Mutating a nanobody against acyl-CoA-binding protein

The target is acyl-CoA-binding protein from Mycenaceae: MAKEKFEAATEIAKNLPRHASLKRSGDDALYLYGYYMQATAGDNNTPRPGASLKAKWDAWNSAKGTPKEKACTMYVERVVKILTAAGDPESKRYLAQIEAAK

The starting nanobody, numbered sequentially along its chain, is: QVQLVESGGGLVQAGGSLRLSCAASGYTSSIVVVGWFRQAPGKEREGVAAMIFIDDMPLYADSVKGRFTISRDKGKNTVYLQMDSLKPEDTATYYCAAINSDSDTNGFSQWGQGTQVTVSS

The predicted pose of the binder on its target:
């Protein structure tokens, strides 16, 4: 149930850069990246990279300790929040797609 | 069900180069991260480099940054570690390891057998 919704949300998130709300919020992009990595890879035990890569690494590292199933939920809830705030017909279709995923 | 096999290790003079390969087989679509680790005699195993598959983001330990390059051939399910400007301190057994999305464990759960890299002065 949570895994199926997570998979639907990750596919939908590939399209979120085309929506103005995601492009305007780098914090959303980093939040989704962090919880995606926590959900799929678990705790970050990798070396911290330099300058240009550290923001993504830090986002993943800040999710450390979150169980993988909860990380799936965190990811899905943020995608739902982004889509709900956007409110356009395409976003409403994506919301229905996530809700219908089993 | 993912198997990893390292190759490309050997003996090289200081300042030289080697390219390690990590060939993956089995259910490779579940791989999220491939990491390179090394362990010298009497030392703890340490992370050297990693490739995050979602965005091909390379990660490096400070001790190898600028000298080592991690890369990936998606068609061959192979991750490479190009090691340039090698130093005697780089002497170790090198392992590749994978994090899989369908594992219930945290961290690297699939490990290769290791390949020896020896850098002489």
């Amino acid at each position: 149930m949570a895994k199926e919704k997570f998979e639907a949300a990750t596919e939908i998130a590939k399209n979120l850069p085309r929506h103005a709300s995601l492009k305007r919020s780098g914090d959303d992009a980093l939040y989704l990246y962090g919880y995606y990595m926590q959900a799929t890879a678990g705790d970050n035990n990798t070396p911290r990279p330099g300058a240009s890569l550290k923001a993504k690494w830090d986002a993943w590292n800040s999710a450390k300790g979150t169980p993988k199933e909860k990380a799936c939920t965190m990811y899905v809830e943020r995608v739902v929040k982004i889509l709900t705030a956007a409110g356009d017909p395409e976003s409403k279709r994506y919301l229905a797609q996530i809700e219908a995923a089993k | 069900q993912v198997q990893l096999v390292e190759s490309g290790g050997g003996l090289v003079q200081a300042g030289g180069s080697l390219r390690l390969s990590c060939a993956a087989s089995g259910y490779t679509s579940s791989i999220v991260v491939v990491g390179w680790f090394r362990q010298a005699p009497g030392k703890e195993r340490e992370g050297v480099a990693a490739m995050i598959f979602i965005d091909d983001m390379p990660l490096y330990a400070d001790s190898v940054k600028g000298r080592f390059t991690i890369s990936r051939d998606k068609g061959k399910n192979t991750v490479y570690l190009q090691m340039d400007s090698l130093k005697p301190e780089d002497t170790a057994t090198y392992y590749c390891a994978a994090i899989n999305s369908d594992s219930d464990t945290n961290g690297f759960s699939q490990w290769g057998q290791g390949t020896q890299v020896t850098v002489s002065s």

All structures and effects on binding described here come from computational prediction, not from laboratory measurement.

1. Together, V33L and S101A make predicted binding much stronger. In the binder's CDR1, Val33 only grazes target Met37, Ala41 and Trp60, whereas the longer Leu33 rests against Trp60. In CDR3, residue 101 loses its hydroxyl but stays against target Thr40, and elsewhere binder Asp55 gains a hydrogen bond to target Tyr33. Better nonpolar contact with the tryptophan is a plausible cause, although neither mutation is tested alone. Both are carried forward.

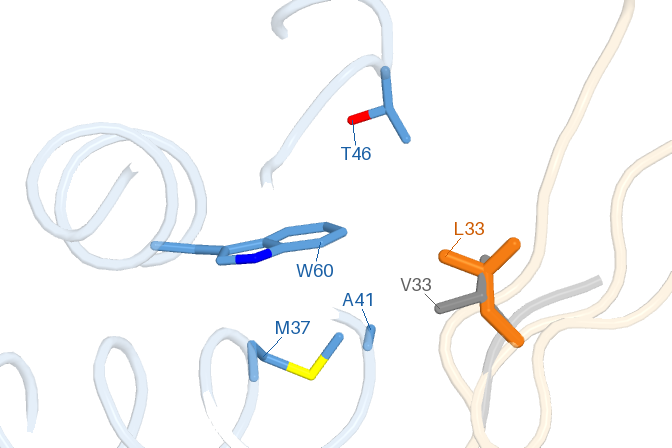
V33L beside target Met37, Ala41, Thr46 and Trp60, with the old side chain gray, the new one orange and target residues blue. These views use one predicted model apiece and draw its polar contacts as dashes; the text counts only contacts that most of the models share.

2. The D55Y and L59F changes seem to hurt predicted binding badly. In CDR2, Asp55 had hydrogen-bonded to target Tyr33 and formed a salt bridge with target Lys56, while Leu59 lay against target Thr46, Pro49 and Trp57. The candidate cannot be placed reliably, so its new contacts are unknown. Lost charge, added aromatic bulk or both may be responsible, and neither mutation is kept.

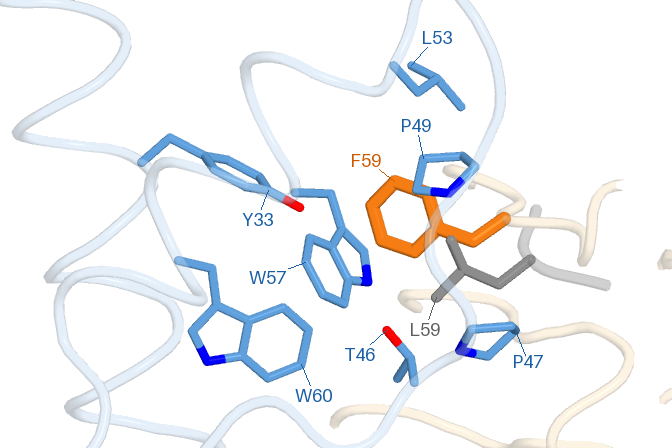
L59F with target residues including Thr46, Pro49 and Trp57.

3. With V32A, I54V and T105K installed, the nanobody is predicted to be a superior binder. Shortening CDR1 residue 32 shifts its contacts from target Met37 and Thr40 to Thr40 and Ala41. Binder Val54 still meets target Tyr36, and binder Lys105 retains the backbone hydrogen bond to target Lys68. Smaller side chains may let the loops settle more comfortably against the target helix, but the credit cannot be divided. This becomes the best design so far.

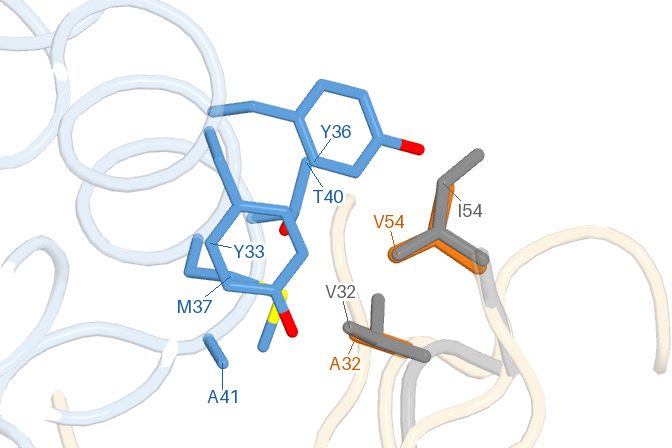
V32A and I54V with target Tyr33, Tyr36, Met37, Thr40 and Ala41.

4. As for D55N and N100G, this candidate is expected to bind far more loosely, and it has no dependable bound structure. Asparagine preserves the size of binder Asp55 but lacks the charge that pairs with target Lys56. Binder Asn100 had only brushed target Thr40 and Lys68, though glycine there could make CDR3 more flexible. Either effect could matter, and both mutations are dropped.

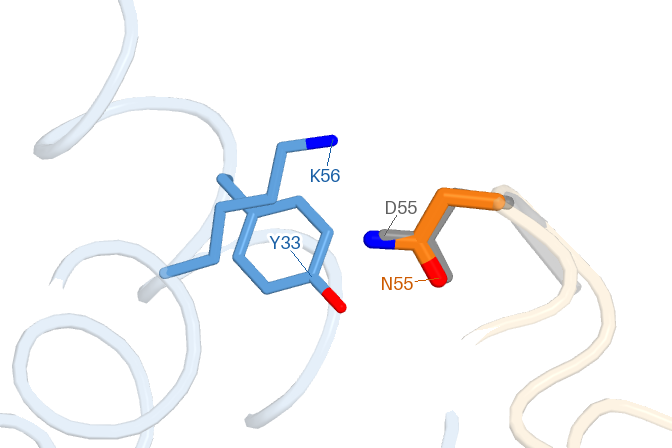
D55N, laid onto the earlier design's pose, with target Tyr33 and Lys56.

5. S103R and N106S make computed binding much weaker. Binder residue 103 keeps its backbone hydrogen bond to target Lys68, and residue 106 remains at the fringe of target Gly42, Asp43 and Lys68. These unchanged contacts do not explain the loss. Repulsion between the new arginine and the target lysine is one possibility. The candidate is discarded.

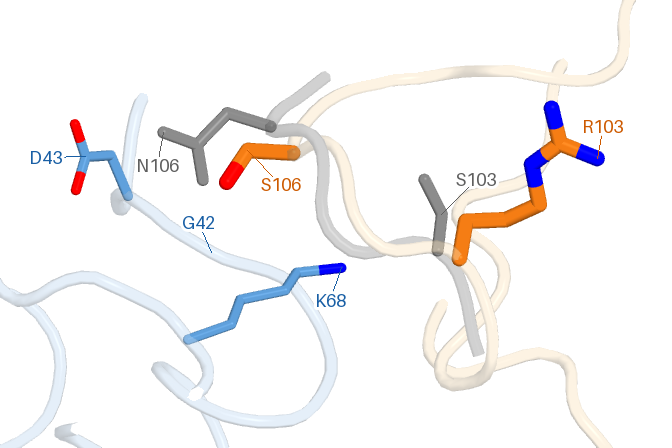
N106S and S103R with target Gly42, Asp43 and Lys68.

6. The I52L, N100D and D102N changes seem to do almost nothing to predicted binding. In CDR2, Leu52 touches target Met37 and Trp60 as isoleucine did, and binder Val54 gains contacts with target Tyr33 and Met37. Binder residue 100 stays peripheral, while the salt bridge from residue 102 to target Lys3 becomes a hydrogen bond. Gains and losses may cancel, or each may be small. The best design so far is unchanged.

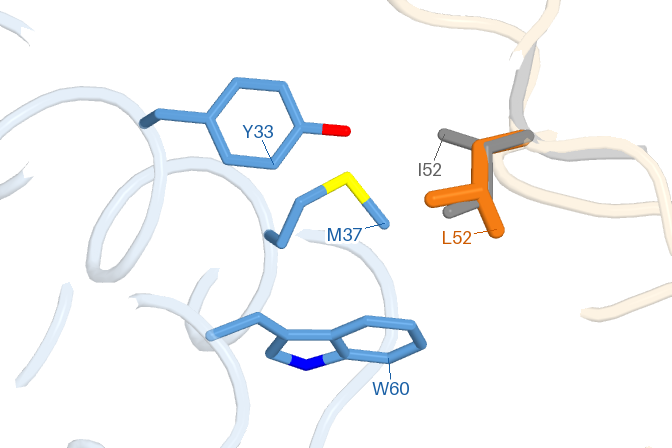
I52L with target Tyr33, Met37 and Trp60.

7. With A32T, I99V and K105Q in place, the nanobody is expected to prove a far inferior binder. Its Thr32 touches target Thr40 but no longer Ala41, and its Leu33 loses contact with target Trp60. In CDR3, Val99 still meets target Ala41 and Gln105 keeps the backbone bond to target Lys68. The combination appears to unseat CDR1, though no single mutation can be blamed. None is retained.

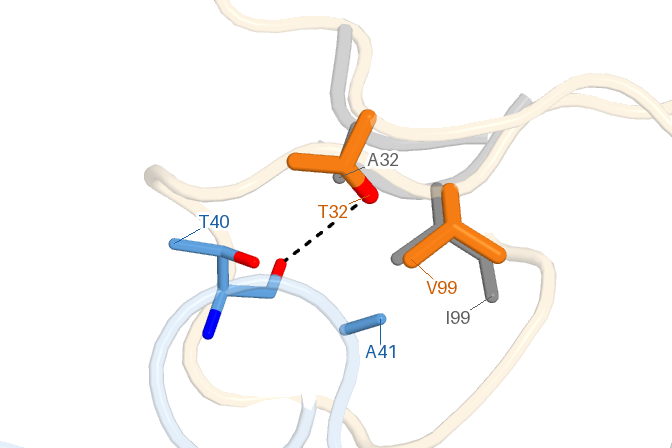
A32T and I99V with target Thr40 and Ala41.

8. In the case of V54Y and D104G, the candidate is predicted to bind much like the best design so far. Binder Tyr54 spreads across target Tyr33, Tyr36 and Met37, where valine reached only Tyr36. Binder residue 104 has only glancing contact with target Lys68 in either form. Position 54 apparently has room for a ring, but the wider contact brings no net gain here, and the pair is not adopted.

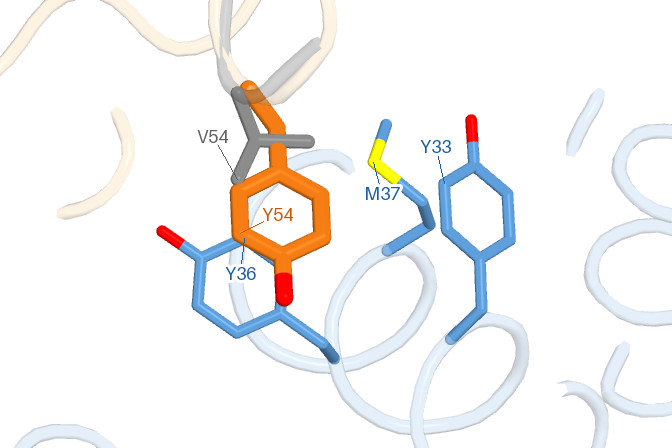
V54Y with target Tyr33, Tyr36 and Met37.

9. M57L and D102E make modelled binding much weaker, leaving no trustworthy complex to inspect. In CDR2, Met57 had lain along target Leu53 and Lys56, where branched leucine may fit less well than flexible methionine. Glutamate keeps the charge that binder Asp102 offered target Lys3 but carries it farther out. Since candidate 6 tolerates losing that charge altogether, M57L is the likelier cause, though unproven. Both are rejected.

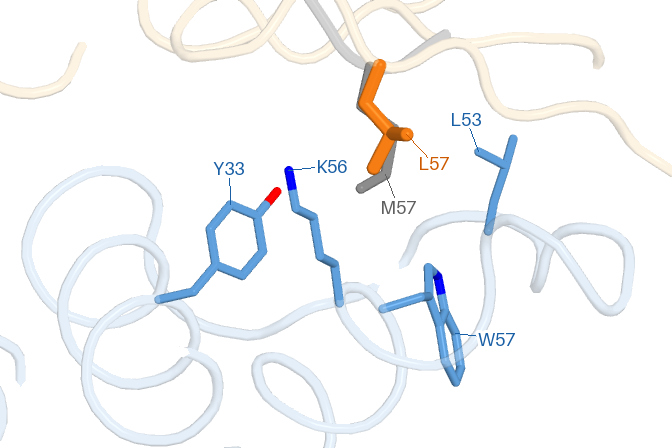
M57L with target Tyr33, Leu53, Lys56 and Trp57.

10. The L33G, I99L and D102F changes appear to hurt severely in the prediction, and the nanobody's placement becomes uncertain. Glycine removes the binder side chain that reached target Trp60, leucine alters the branching next to target Ala41, and phenylalanine cannot form a salt bridge with target Lys3. Any of these could contribute, and all are set aside.

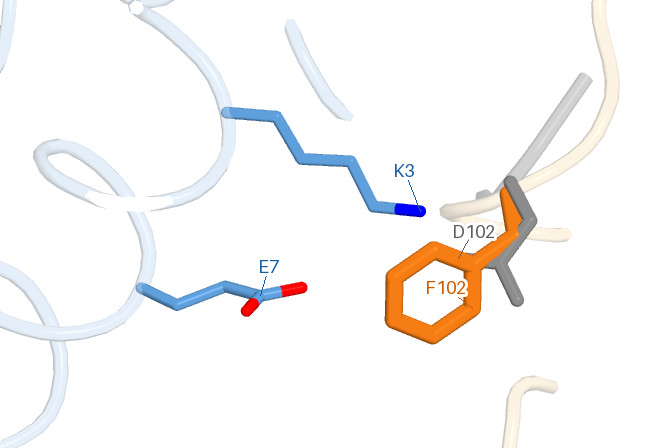
D102F with target Lys3 and Glu7.

11. With P58Y and N100P installed, the nanobody is predicted to be a much poorer binder, with no well-defined position on the target. Binder Pro58 had only skimmed target Leu53, and binder Asn100 was similarly marginal, so lost contacts explain little. Because proline restricts the backbone, removing one from CDR2 or adding one to CDR3 may distort the loops. Neither mutation is kept.

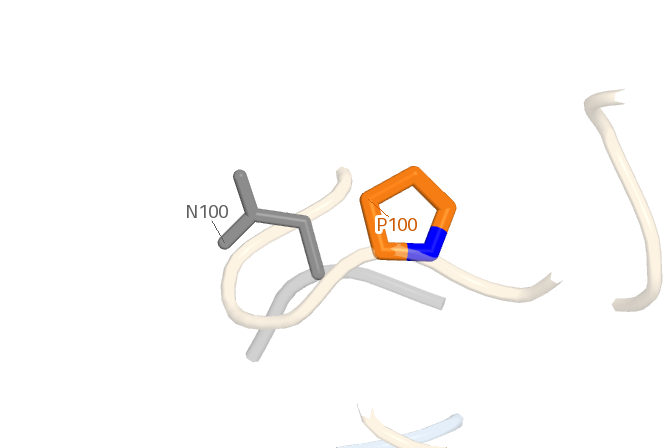
N100P, with no target residue close enough to be drawn.

12. As for A32Y and A101D, the candidate is expected to hold the target far more loosely, and no reliable arrangement emerges. Both binder alanines had sat against target Thr40, with Ala32 also touching target Ala41. Such a close approach probably leaves little room for a tyrosine ring, or for the water that a charged aspartate needs. The alanines stay.

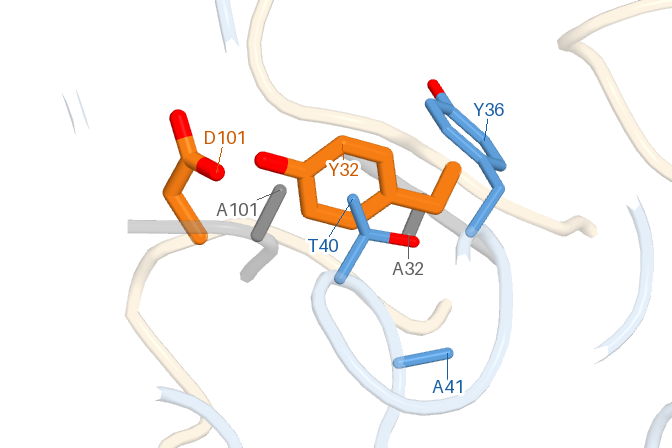
A32Y and A101D with target Tyr36, Thr40 and Ala41.

13. M57L and A101P make predicted binding much weaker, and the new contacts cannot be established. Leucine again replaces the binder methionine that met target Leu53 and Lys56, while proline may strain CDR3 beside target Thr40. A second loss with M57L adds to the suspicion from candidate 9, but the proline could be enough by itself. The candidate is dropped.

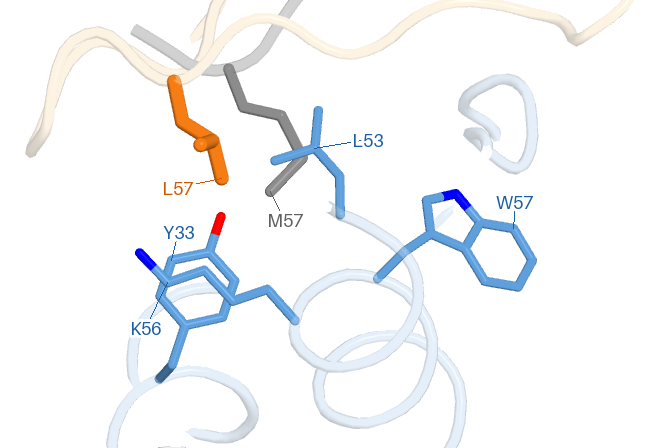
M57L alongside target Tyr33, Leu53, Lys56 and Trp57.

14. The A32T, N100F and K105R changes seem to leave computed binding about where it was. Binder Thr32 touches target Met37, Thr40 and Ala41 and hydrogen-bonds to the Thr40 backbone. In CDR3, Phe100 remains marginal, Arg105 keeps the backbone bond to target Lys68, and Asp102 loses its salt bridge to target Lys3. Threonine can thus be accommodated at position 32, suggesting that the loss in candidate 7 depends on its other mutations. The best design so far stands.

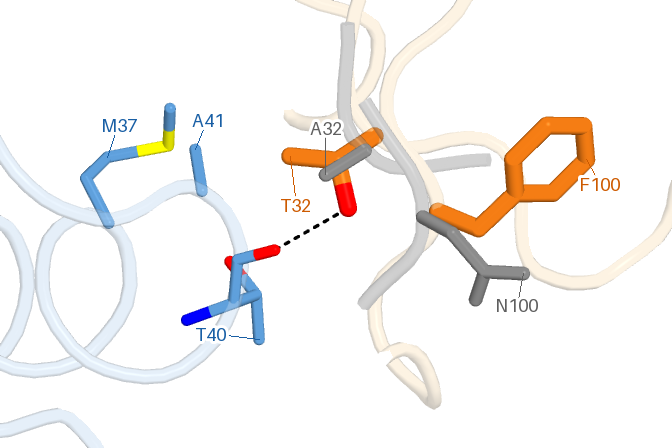
A32T and N100F with target Met37, Thr40 and Ala41.

15. Carrying D55G, M57I and D104E, the nanobody is expected to prove a far inferior binder, and it cannot be positioned with confidence. Glycine removes the binder carboxylate that engaged target Tyr33 and Lys56, and isoleucine puts a stiffer, branched side chain where methionine met target Leu53 and Lys56. Binder Asp104 had hardly reached target Lys68, so the CDR2 mutations are the more natural suspects. None is carried forward.

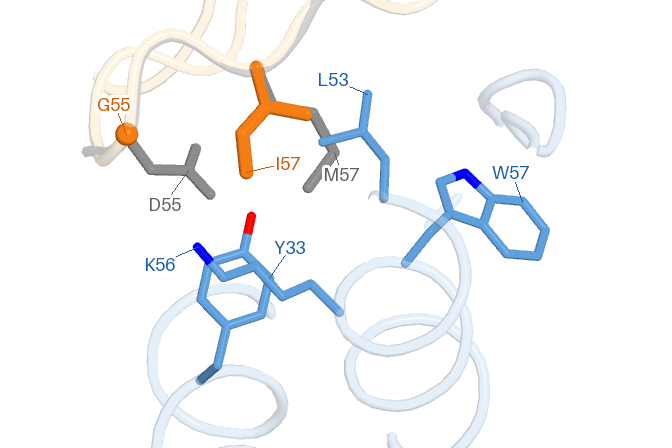
M57I and D55G, laid onto the earlier design's pose, with target Tyr33, Leu53, Lys56 and Trp57.

16. In the case of L59F, D102E and N106Y, the candidate is predicted to bind much more loosely, with no credible bound geometry. Phenylalanine may fit poorly where binder Leu59 nestled against target Thr46, Pro49 and Trp57. However, both L59F and D102E have appeared in earlier losses, and N106Y adds bulk near target Gly42 and Asp43, so the cause stays open. The mutations are discarded.

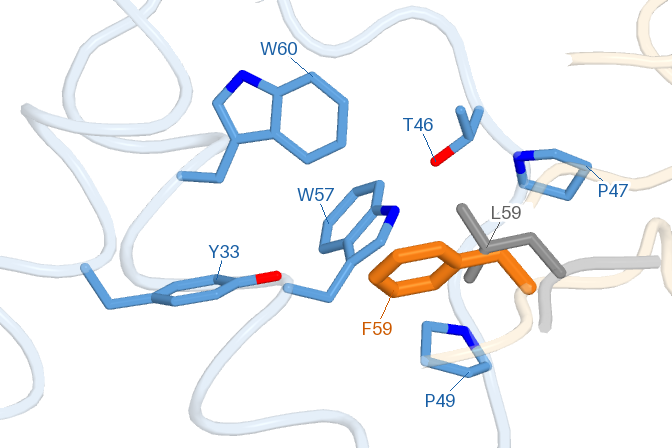
L59F with target residues including Thr46, Pro49, Trp57 and Trp60.

17. L59Y and D104Q make modelled binding far weaker. Binder Tyr59 still contacts target Thr46, Pro49 and Trp57, and binder Gln104 only brushes target Lys68 and Glu69, but binder Leu33 comes away from target Trp60. Because candidate 8 tolerates losing the charge at position 104, a reasonable inference is that the larger ring at 59 props the neighbouring surfaces apart. Neither mutation is retained.

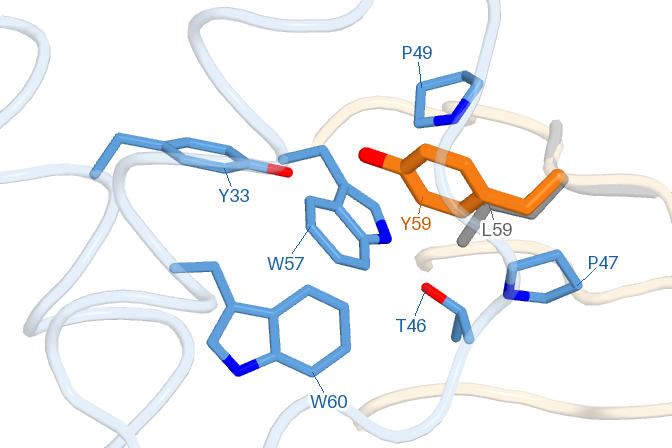
L59Y with target residues including Thr46, Pro49, Trp57 and Trp60.

18. The I52L, D102N and F108Y changes seem to help predicted binding. Binder Leu52 keeps the contacts with target Met37 and Trp60, and binder Val54 again gains target Tyr33 and Met37. Binder Asn102 gives up the salt bridge and scarcely reaches target Lys3, while CDR3 residue 108 has no consistent target contact before or after. This candidate differs from candidate 6 only in having Tyr108 and keeping Asn100, so one or both presumably account for its advantage, although the contacts do not settle which. All three mutations are kept.

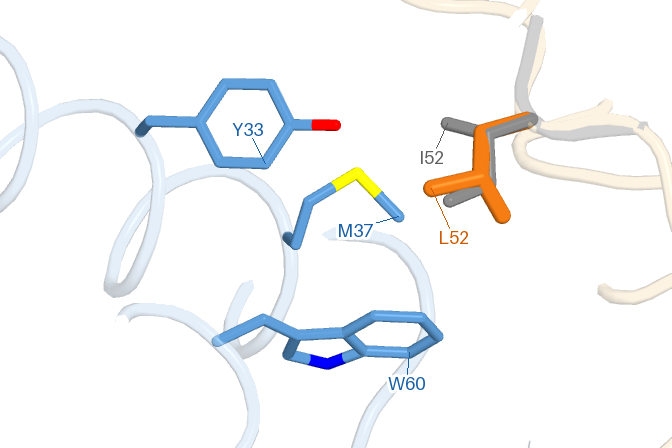
I52L alongside target Tyr33, Met37 and Trp60.

Candidate 18 is the best design overall and is predicted to bind far better than the starting nanobody, with a confidently modelled interface. It carries V32A, V33L, I52L, I54V, S101A, D102N, T105K and F108Y: QVQLVESGGGLVQAGGSLRLSCAASGYTSSIALVGWFRQAPGKEREGVAAMLFVDDMPLYADSVKGRFTISRDKGKNTVYLQMDSLKPEDTATYYCAAINANSDKNGYSQWGQGTQVTVSS

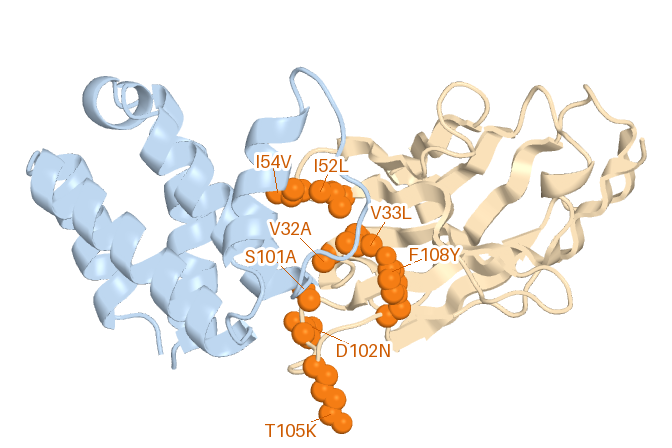
The whole final complex, with the target pale blue, the binder pale orange and side chains that differ from the start as orange spheres.

Against this target, the predictions favor a closely fitted nonpolar surface. Binder Leu33 and Leu52 cover target Trp60, and binder Val54 lies across target Tyr33, Tyr36 and Met37, at a position that also tolerates tyrosine. Around target Thr40 and Ala41, the favored binder residues are Ile99 and small side chains at 32 and 101, with alanine suiting both and threonine acceptable at 32 in one combination.

In CDR2, the predictions favor a negatively charged Asp55 for target Tyr33 and Lys56, a flexible Met57 for target Leu53 and Lys56, and an aliphatic Leu59 for target Thr46, Pro49 and Trp57. CDR3 holds target Lys68 through backbone hydrogen bonds from residues 100, 103 and 105, and its Asn106 bonds to the backbone of target Asp43, so loop shape probably matters there. The salt bridge to target Lys3 appears dispensable.

The predictions disfavor candidates that replace binder Asp55 or Met57, put aromatic rings at 32 or 59, remove the side chain at 33, add or remove loop prolines, or introduce aspartate at 101 or arginine at 103. Because every candidate combines mutations, these cautions apply most firmly to the combinations tried.